# A helical minibinder on a DeoR-type protein

The surface covered by the binder consisted of a helix, the strands beside it and their connecting loops, largely nonpolar but edged with positive charge. It belonged to an HTH deoR-type domain-containing protein from Bacillota, and the binder was a helical miniprotein of 67 residues.

Target sequence: MRTKRIDSIEQYILEQKSVSLDTLCEQFAVSKNTIRRDIDTLVKKGTIKKVYGGVTVAEAPPISDVIPFEERHTKYAAEKDAICKIAAGFVKDGDIIYIDTGTTCINMIDYISHKECTIITNSVQVCLKAIPYPNLTLISLPGTLKRETLSFVGNEVIDYLKTYNITKAFMACTGLTIANGLTNATREEYTVKKAVIENSHTHFLLADHTKFGHFSLMTYCPMSQVDHIVTDEMPPQEYCDYCRDNHIEIHY

Starting binder: STYEENKEFLQFILRRMIGPGAERDPRYQTIMRIFDNFNPEDQELLLQLAMEEYRKYFGSDPLEDYQ

Here is the predicted structure of the unmutated complex.
Amino acid sequence: MRTKRIDSIEQYILEQKSVSLDTLCEQFAVSKNTIRRDIDTLVKKGTIKKVYGGVTVAEAPPISDVIPFEERHTKYAAEKDAICKIAAGFVKDGDIIYIDTGTTCINMIDYISHKECTIITNSVQVCLKAIPYPNLTLISLPGTLKRETLSFVGNEVIDYLKTYNITKAFMACTGLTIANGLTNATREEYTVKKAVIENSHTHFLLADHTKFGHFSLMTYCPMSQVDHIVTDEMPPQEYCDYCRDNHIEIHY
Amino acid sequence: STYEENKEFLQFILRRMIGPGAERDPRYQTIMRIFDNFNPEDQELLLQLAMEEYRKYFGSDPLEDYQ
């Protein structure tokens, strides 16, 4: 019976959490067309949602660490977009650039799509964002996925970075101070970012106004090694004075 | 299999975004290499992220476009 079948399908999905269409067809001995119709009914009910190749419980998040990333990405979205647009203006044809992971840097791709440049990155999202733009030469780095940052980390990444000559590195941070420099929260991120700084010529920090005056566990770049700061508004006066005295350009 | 279904859908997304000759394009090959080296949970994460970029680029749902 259609009603009893739909209820049984719903219970099976709730028990399994995530189920393929092929499994549903086998379990309930029905065609893919029948399963699709039953699933459409359950999606309208709101208890399940479609994913590629199957269905999952509607209130189960796909992966817990994606939620923190999306929340970070939406905060100060206009400011981060403005920063990316300014930073993209420093990219020239023939450049070999590094684009850091982090919600402040990844949208640079949208503003350099017409440039003929090479992009080195450990960010899954930068790799995906480059897909529609044939003028960009993409070099991905190997390693182990760190889900919280959607980036590859580990010794393999560092070893590969040492073989490249990066002209411009566009870096994010968790926070910065004059005394502590550019900081990050975890050793895995610190190790990769430090290797990028050591293997690149010109260093750009992309940071919205909320990053100033805060520091995290580890310093990957002292302030004296920063060449450019791209931000959304004029930094506090002590940063402006330091940058002027140390030949660090501020762009906003 | 779930692997084969996810791979085929990712290939669809990449072909649409890159255009003719996609399978020979280094950007396609990079993403497929990442996918093939991921465990099943991370493969699903990569596919979800690819779907998000597809929606942003085309303004349409890749699940509906694949049909």

All structures and binding effects described here were computed, and however plausible, none was measured.

The target's helix presented Cys127, Leu128, Lys129 and Ile131, followed by a loop beginning at Pro132. Its strands contributed Leu145, Leu150 and Phe152, with Arg147 on a nearby loop. Each variant was built on the best design so far, called the working design, and compared with it. Substitutions always refer to binder residues.

## The nonpolar centre

Leu49→Phe was logged with a large drop in predicted affinity. Leu49, in the binder's third helix, had rested against the target's Leu128 and Leu150. With phenylalanine there, the binder could not be placed reliably on the target. A rigid ring may have been too bulky for the space between those leucines, and the starting design was retained.

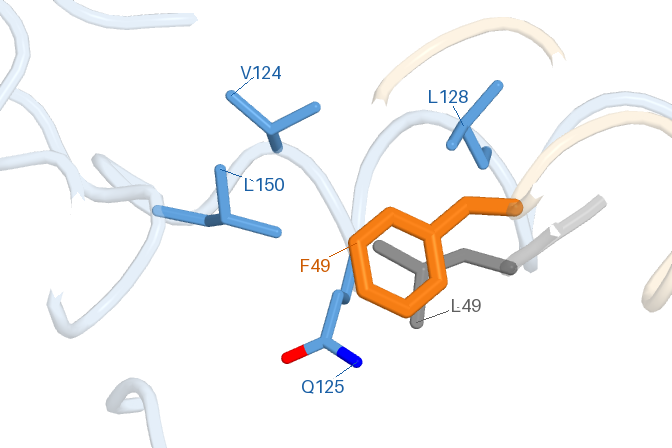
Leu49→Phe near target Val124, Gln125, Leu128 and Leu150, with the old side chain gray, the new one orange and target residues blue. Throughout, dashed lines are the polar contacts of just the one model drawn; only those that persist from model to model count as bonds in the text.

On the prediction for Ile31→Leu + Phe38→Tyr, binding would be much weaker. Ile31, in the second helix, had touched the target's Cys127, Leu128 and Ile131, while Phe38, in the following loop, had covered its Leu145 and Phe152. The variant gave no dependable bound arrangement and was dropped. One substitution moved a branch point and the other added a hydroxyl, but this pairing could not separate their effects.

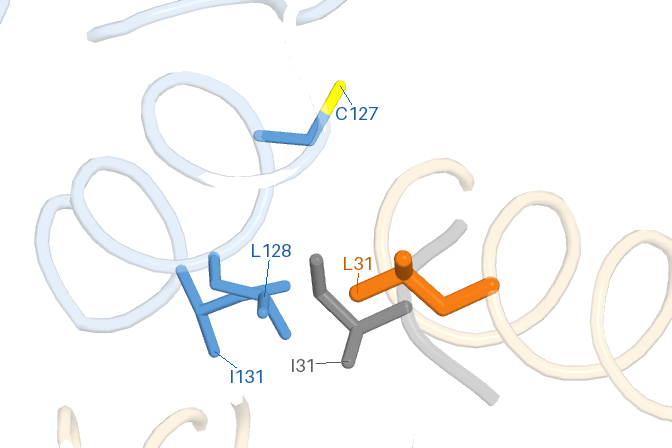
Ile31→Leu beside target Cys127, Leu128 and Ile131.

## The edges of the interface

Phe9→Met was annotated as roughly neutral for predicted affinity. Phe9, in the first helix, had leaned on the target's Tyr52, whereas methionine made no lasting contact. That aromatic pairing therefore seemed to contribute little, and the working design kept Phe9.

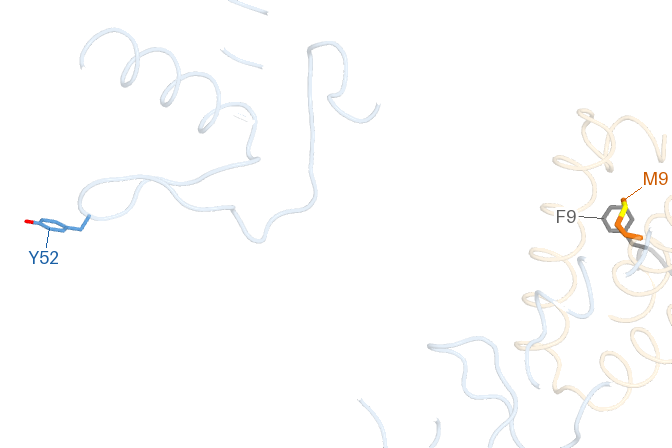
Phe9→Met with target Tyr52.

For Glu41→Ala, predicted affinity improved. Glu41, early in the third helix, had lain against the target's Arg147 and formed a salt bridge with it, while alanine only grazed that residue. The lost contact did not explain the gain. Possibly the bridge was redundant, since the binder's Asp42 also paired with Arg147, and alanine's preference for helices helped. Ala41 entered the working design.

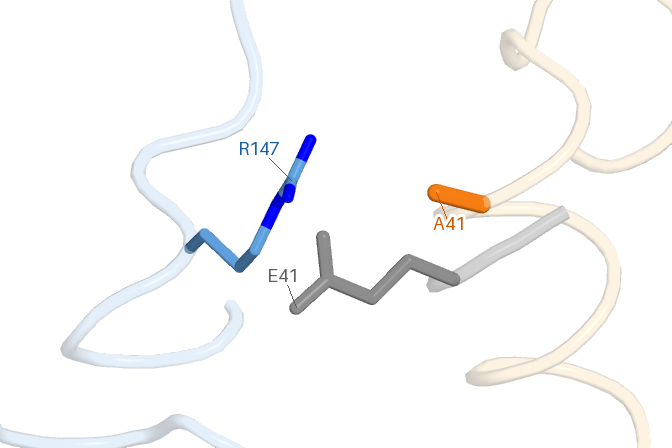
Glu41→Ala next to target Arg147.

Phe9→Tyr + Glu53→Asp was predicted to make binding weaker. In this background, neither ring at position 9 held a steady contact. Glu53, in the third helix, had lain along the target's Leu128 and Lys129 and formed a salt bridge with the lysine. Aspartate, a methylene shorter, scarcely reached either, and the binder shifted. Lost reach was a plausible cause, although it was not isolated, and neither substitution was kept.

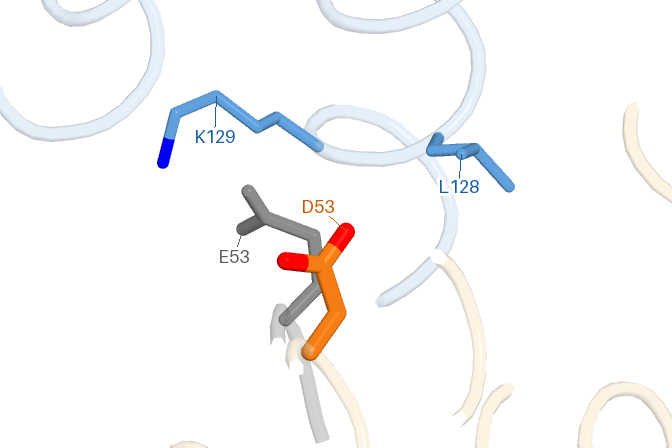
Glu53→Asp near target Leu128 and Lys129.

## The strands around Leu145

Phe38→Tyr, on its own, was classed as strongly affinity-reducing in the prediction. Tyrosine still met the target's Leu145 but lost Phe152, and the binder's Leu45 came away from the target's Leu150. The hydroxyl probably fitted poorly on this nonpolar surface. The substitution was rejected, and since it could have accounted for the earlier paired result, the effect of Ile31→Leu remained unknown.

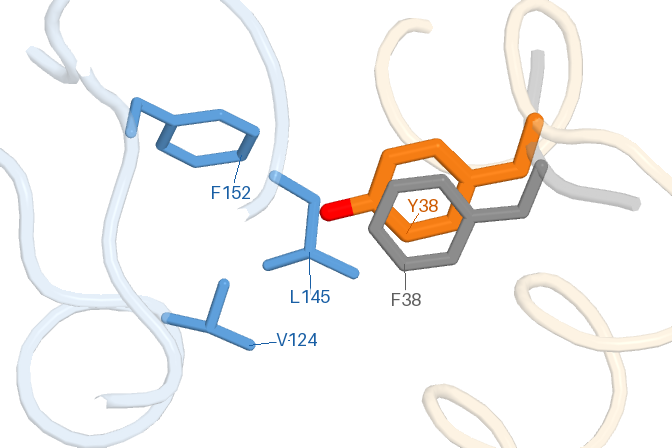
Phe38→Tyr among target Val124, Leu145 and Phe152.

With Asp42→Tyr + Leu63→Ile, computed affinity worsened sharply. Asp42, in the third helix, had touched the target's Leu145 and formed a salt bridge with Arg147. Tyrosine lay against Arg147 and Leu150 but had no charge to offer, and the binder's Phe38 lost the target's Phe152. In the fourth helix, Ile63 reached the target's Lys50, where Leu63 had by then had no steady partner.

New salt bridges joined binder Glu44 to target Lys49 and binder Glu64 to target Arg36, yet evidently did not compensate. Losing the aspartate may have been the main cost, though the pairing left that uncertain. Both substitutions were discarded.

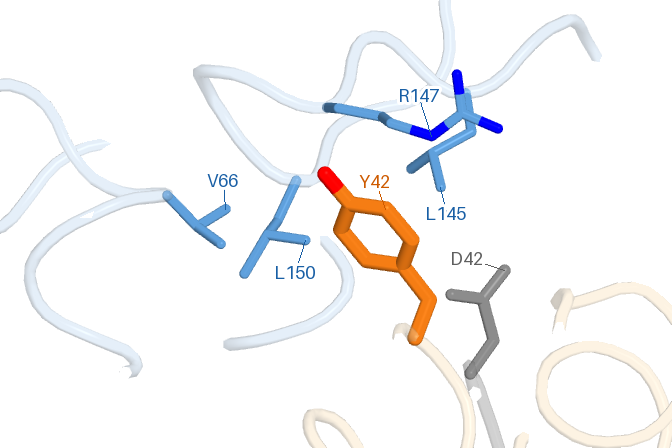
Asp42→Tyr with target Val66, Leu145, Arg147 and Leu150.

## Aliphatic contacts at Ile131 and Leu150

According to the prediction, Leu14→Tyr would make binding far weaker. Leu14, in the first helix, had sat against the target's Ile131, and with tyrosine no credible complex emerged. A long ring with a polar tip may have crowded this contact or disturbed the binder's own core. Leu14 stayed.

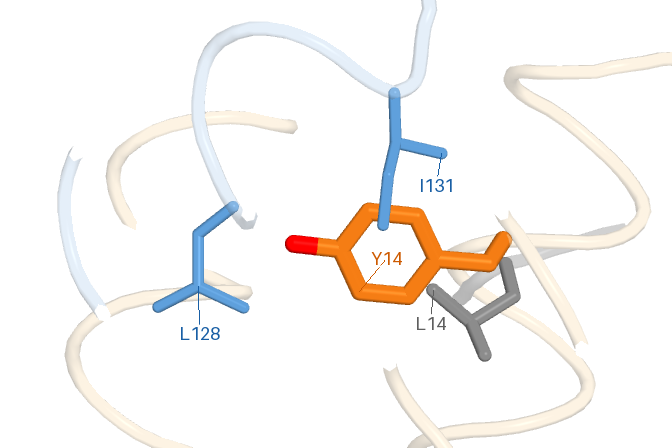
Leu14→Tyr near target Leu128 and Ile131.

Leu45→Tyr was marked as reducing predicted affinity. In the working design, Leu45 of the third helix touched the target's Pro61, Arg147 and Leu150. Tyrosine kept Leu150 and found Val66 but gave up the others, and the binder's Asp42 lost the target's Leu145. The larger ring appeared to unsettle the local fit and was not adopted.

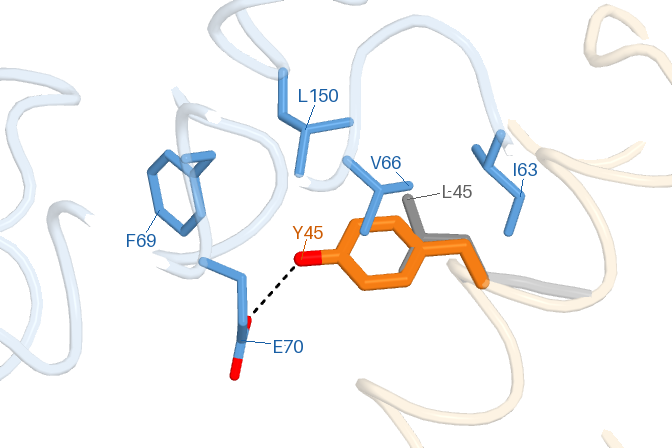
Leu45→Tyr, with the old binder laid onto the new pose, near target Ile63, Val66, Phe69, Glu70 and Leu150.

Leu14→Ala was recorded with a fall in predicted affinity. Alanine only brushed the target's Ile131, which leucine had contacted fully. Taken with the tyrosine variant, this suggested that the position needed a medium-sized nonpolar side chain, and leucine again remained.

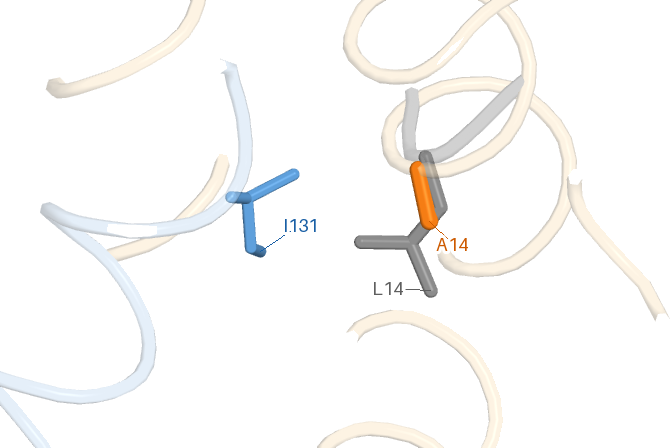
Leu14→Ala opposite target Ile131.

## The rim

On the prediction for Glu52→Phe, binding would be weaker. Glu52, in the third helix, had no persistent partner in the working design. Phenylalanine reached the target's Ile67 and Pro68, and the binder's Leu49 also gained Ile67. These added contacts did not explain the decline, although engaging a possibly flexible segment can carry an entropic cost. Glu52 was retained.

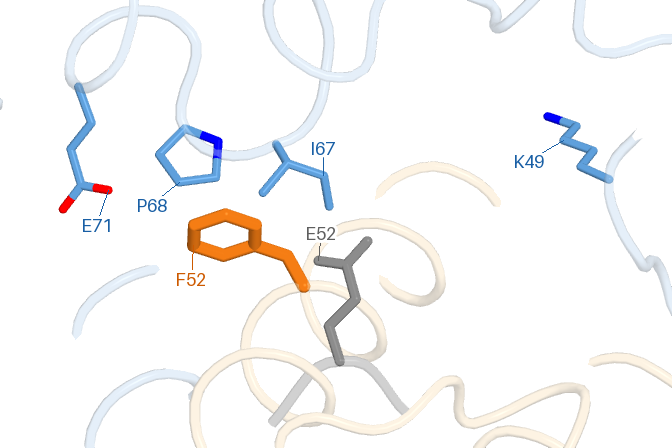
Glu52→Phe with target Lys49, Ile67, Pro68 and Glu71.

Asn39→Tyr was annotated as lowering predicted affinity. Asn39, in the loop before the third helix, had only skimmed the target's Arg147, and tyrosine found no steady partner. So small a change in contacts explained little. Asparagine often caps the start of a helix and may have done so here, and it stayed in the design.

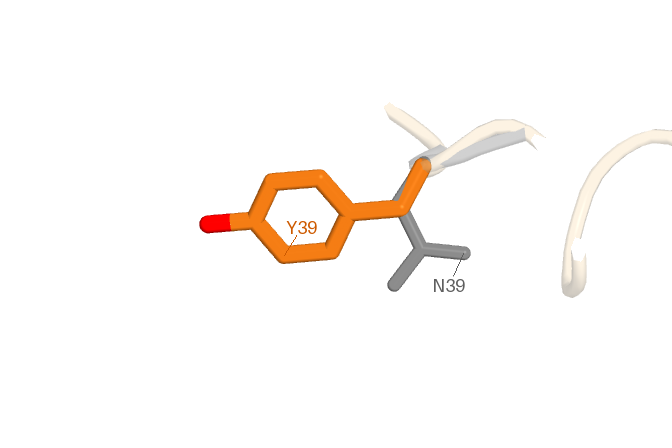
Asn39→Tyr, with the old binder laid onto the new pose and no target residue close enough to be drawn.

## The backbone around Ile131

For Arg27→Trp, predicted affinity dropped steeply. Arg27, in the second helix, had hydrogen-bonded to the backbone of the target's Ile131 and Tyr133 while lying against Ile131, Pro134 and Leu138. The tryptophan variant had no trustworthy binding position and was set aside. Arginine can donate hydrogen bonds to exposed carbonyls at a helix end from the tip of a flexible chain, which a rigid indole probably could not imitate.

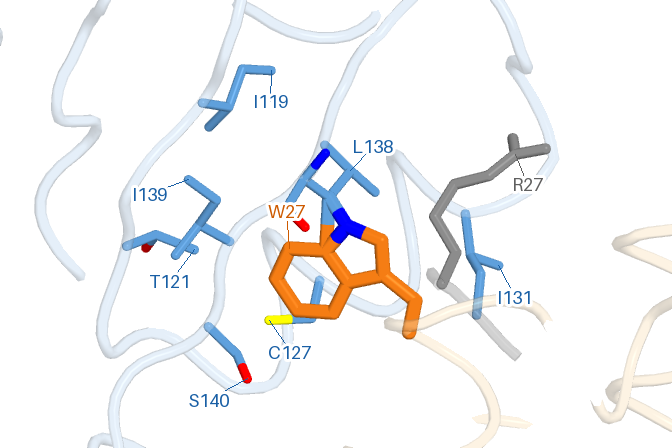
Arg27→Trp among target Ile119, Thr121, Cys127, Ile131, Leu138, Ile139 and Ser140.

## The surface around Leu150

Leu49→Phe, now in the design carrying Ala41, was predicted to make binding much weaker. Leucine had still spanned the target's Leu128 and Leu150, and phenylalanine again left the complex undefined. The repeat supported the idea of limited room, and Leu49 stayed.

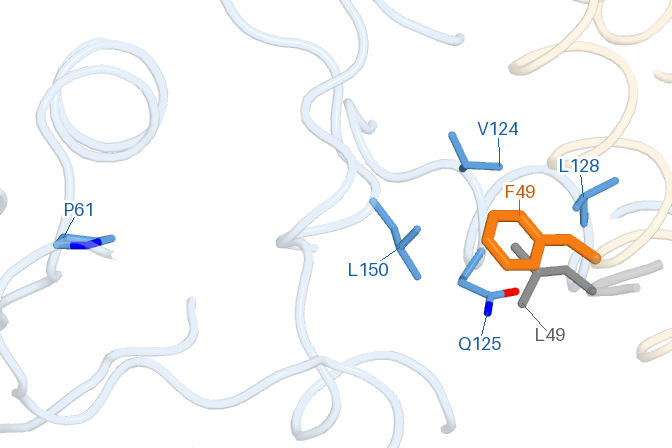
Leu49→Phe near target Pro61, Val124, Gln125, Leu128 and Leu150.

Leu45→Ala was classed as affinity-reducing in the prediction. Alanine held none of leucine's contacts with the target's Pro61, Arg147 and Leu150, and was not kept. As at position 14, both a smaller and a larger residue fared worse, suggesting that leucine matched the available space.

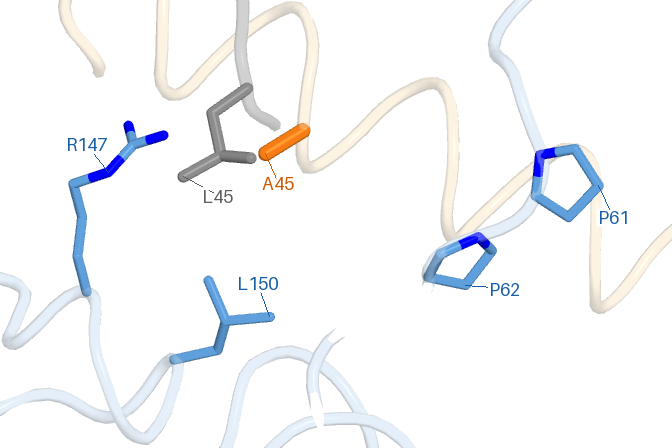
Leu45→Ala with target Pro61, Pro62, Arg147 and Leu150.

## Between the target's helix and strands

Ile34→Met was logged with a large rise in predicted affinity. Ile34, in the second helix, had touched the target's Phe152. Methionine kept that contact and also reached Cys127. Its longer, unbranched chain probably filled space between strand and helix that isoleucine could not reach. Met34 joined the working design.

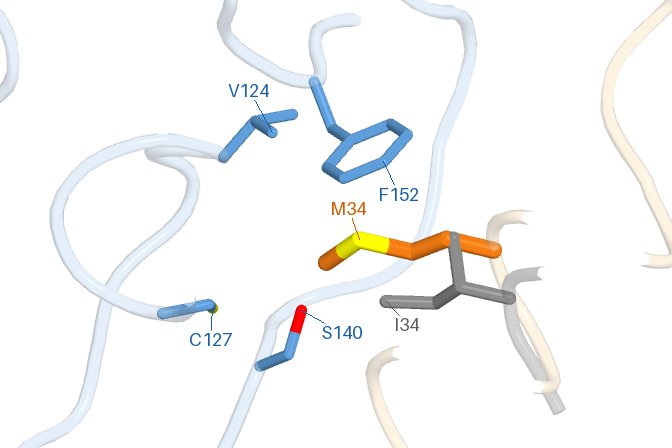
Ile34→Met among target Val124, Cys127, Ser140 and Phe152.

On the prediction for Thr30→Ile + Phe38→Leu, binding would be stronger. Thr30, in the second helix, had hardly met the target's Ser140, whereas isoleucine settled against Leu138. Leu38 kept the target's Leu145 but gave up Phe152. The binder's Arg27 also lost Leu138, and its Lys56 lost a salt bridge to the target's Asp110.

The new nonpolar contact may have helped, but neither substitution could be credited alone. Because both leucine and tyrosine at position 38 lost Phe152, tyrosine's poor result more likely reflected its hydroxyl or bulk. Both substitutions were carried forward.

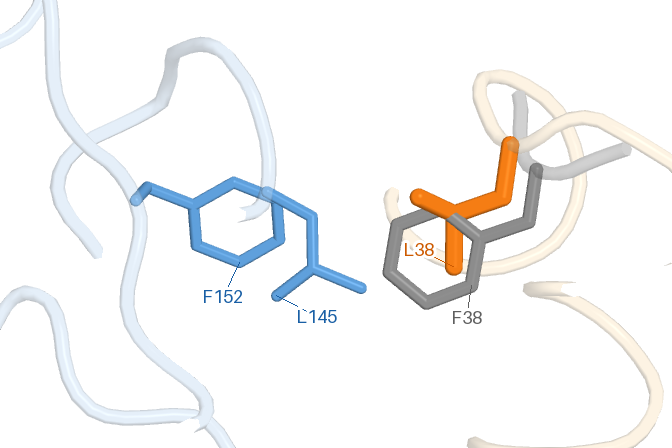
Phe38→Leu beside target Leu145 and Phe152.

## The interface as a whole

The best design carried Thr30→Ile + Ile34→Met + Phe38→Leu + Glu41→Ala. Its predicted binding was far better than that of the start, and its interface was modelled with confidence. In that model, Met34 also touched the target's Val124, and the backbone of Ala41 hydrogen-bonded to Arg147.

Final binder: STYEENKEFLQFILRRMIGPGAERDPRYQIIMRMFDNLNPADQELLLQLAMEEYRKYFGSDPLEDYQ

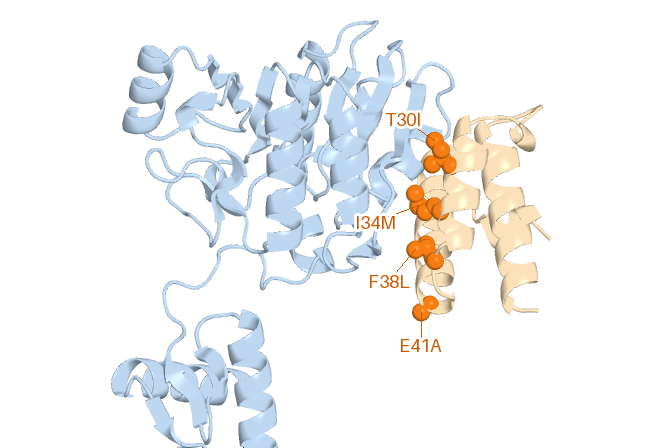
The final complex, with the target pale blue, the binder pale orange and side chains that differ from the start as orange spheres.

The predictions favored a closely fitted, mostly aliphatic binder face. Leucine suited position 14 against the target's Ile131 and positions 45 and 49 against its Leu150, while methionine at 34 spanned Val124, Cys127 and Phe152. Ile30 and Leu38 were favored as a pair. The binder's Met17, Ile18, Ile31, Leu46 and Tyr57 completed the nonpolar cover, though none was varied alone.

Among polar residues, the predictions favored keeping Arg27 for the target's backbone and, less certainly, Asp42 for Arg147 and Glu53 for Lys129. Position 41 did better with alanine than with glutamate. The changes to avoid, on these predictions, were aromatic rings at 14, 27, 45 and 49, tyrosine at 38, alanine at 14 or 45, and aromatic additions on the rim at 39 or 52.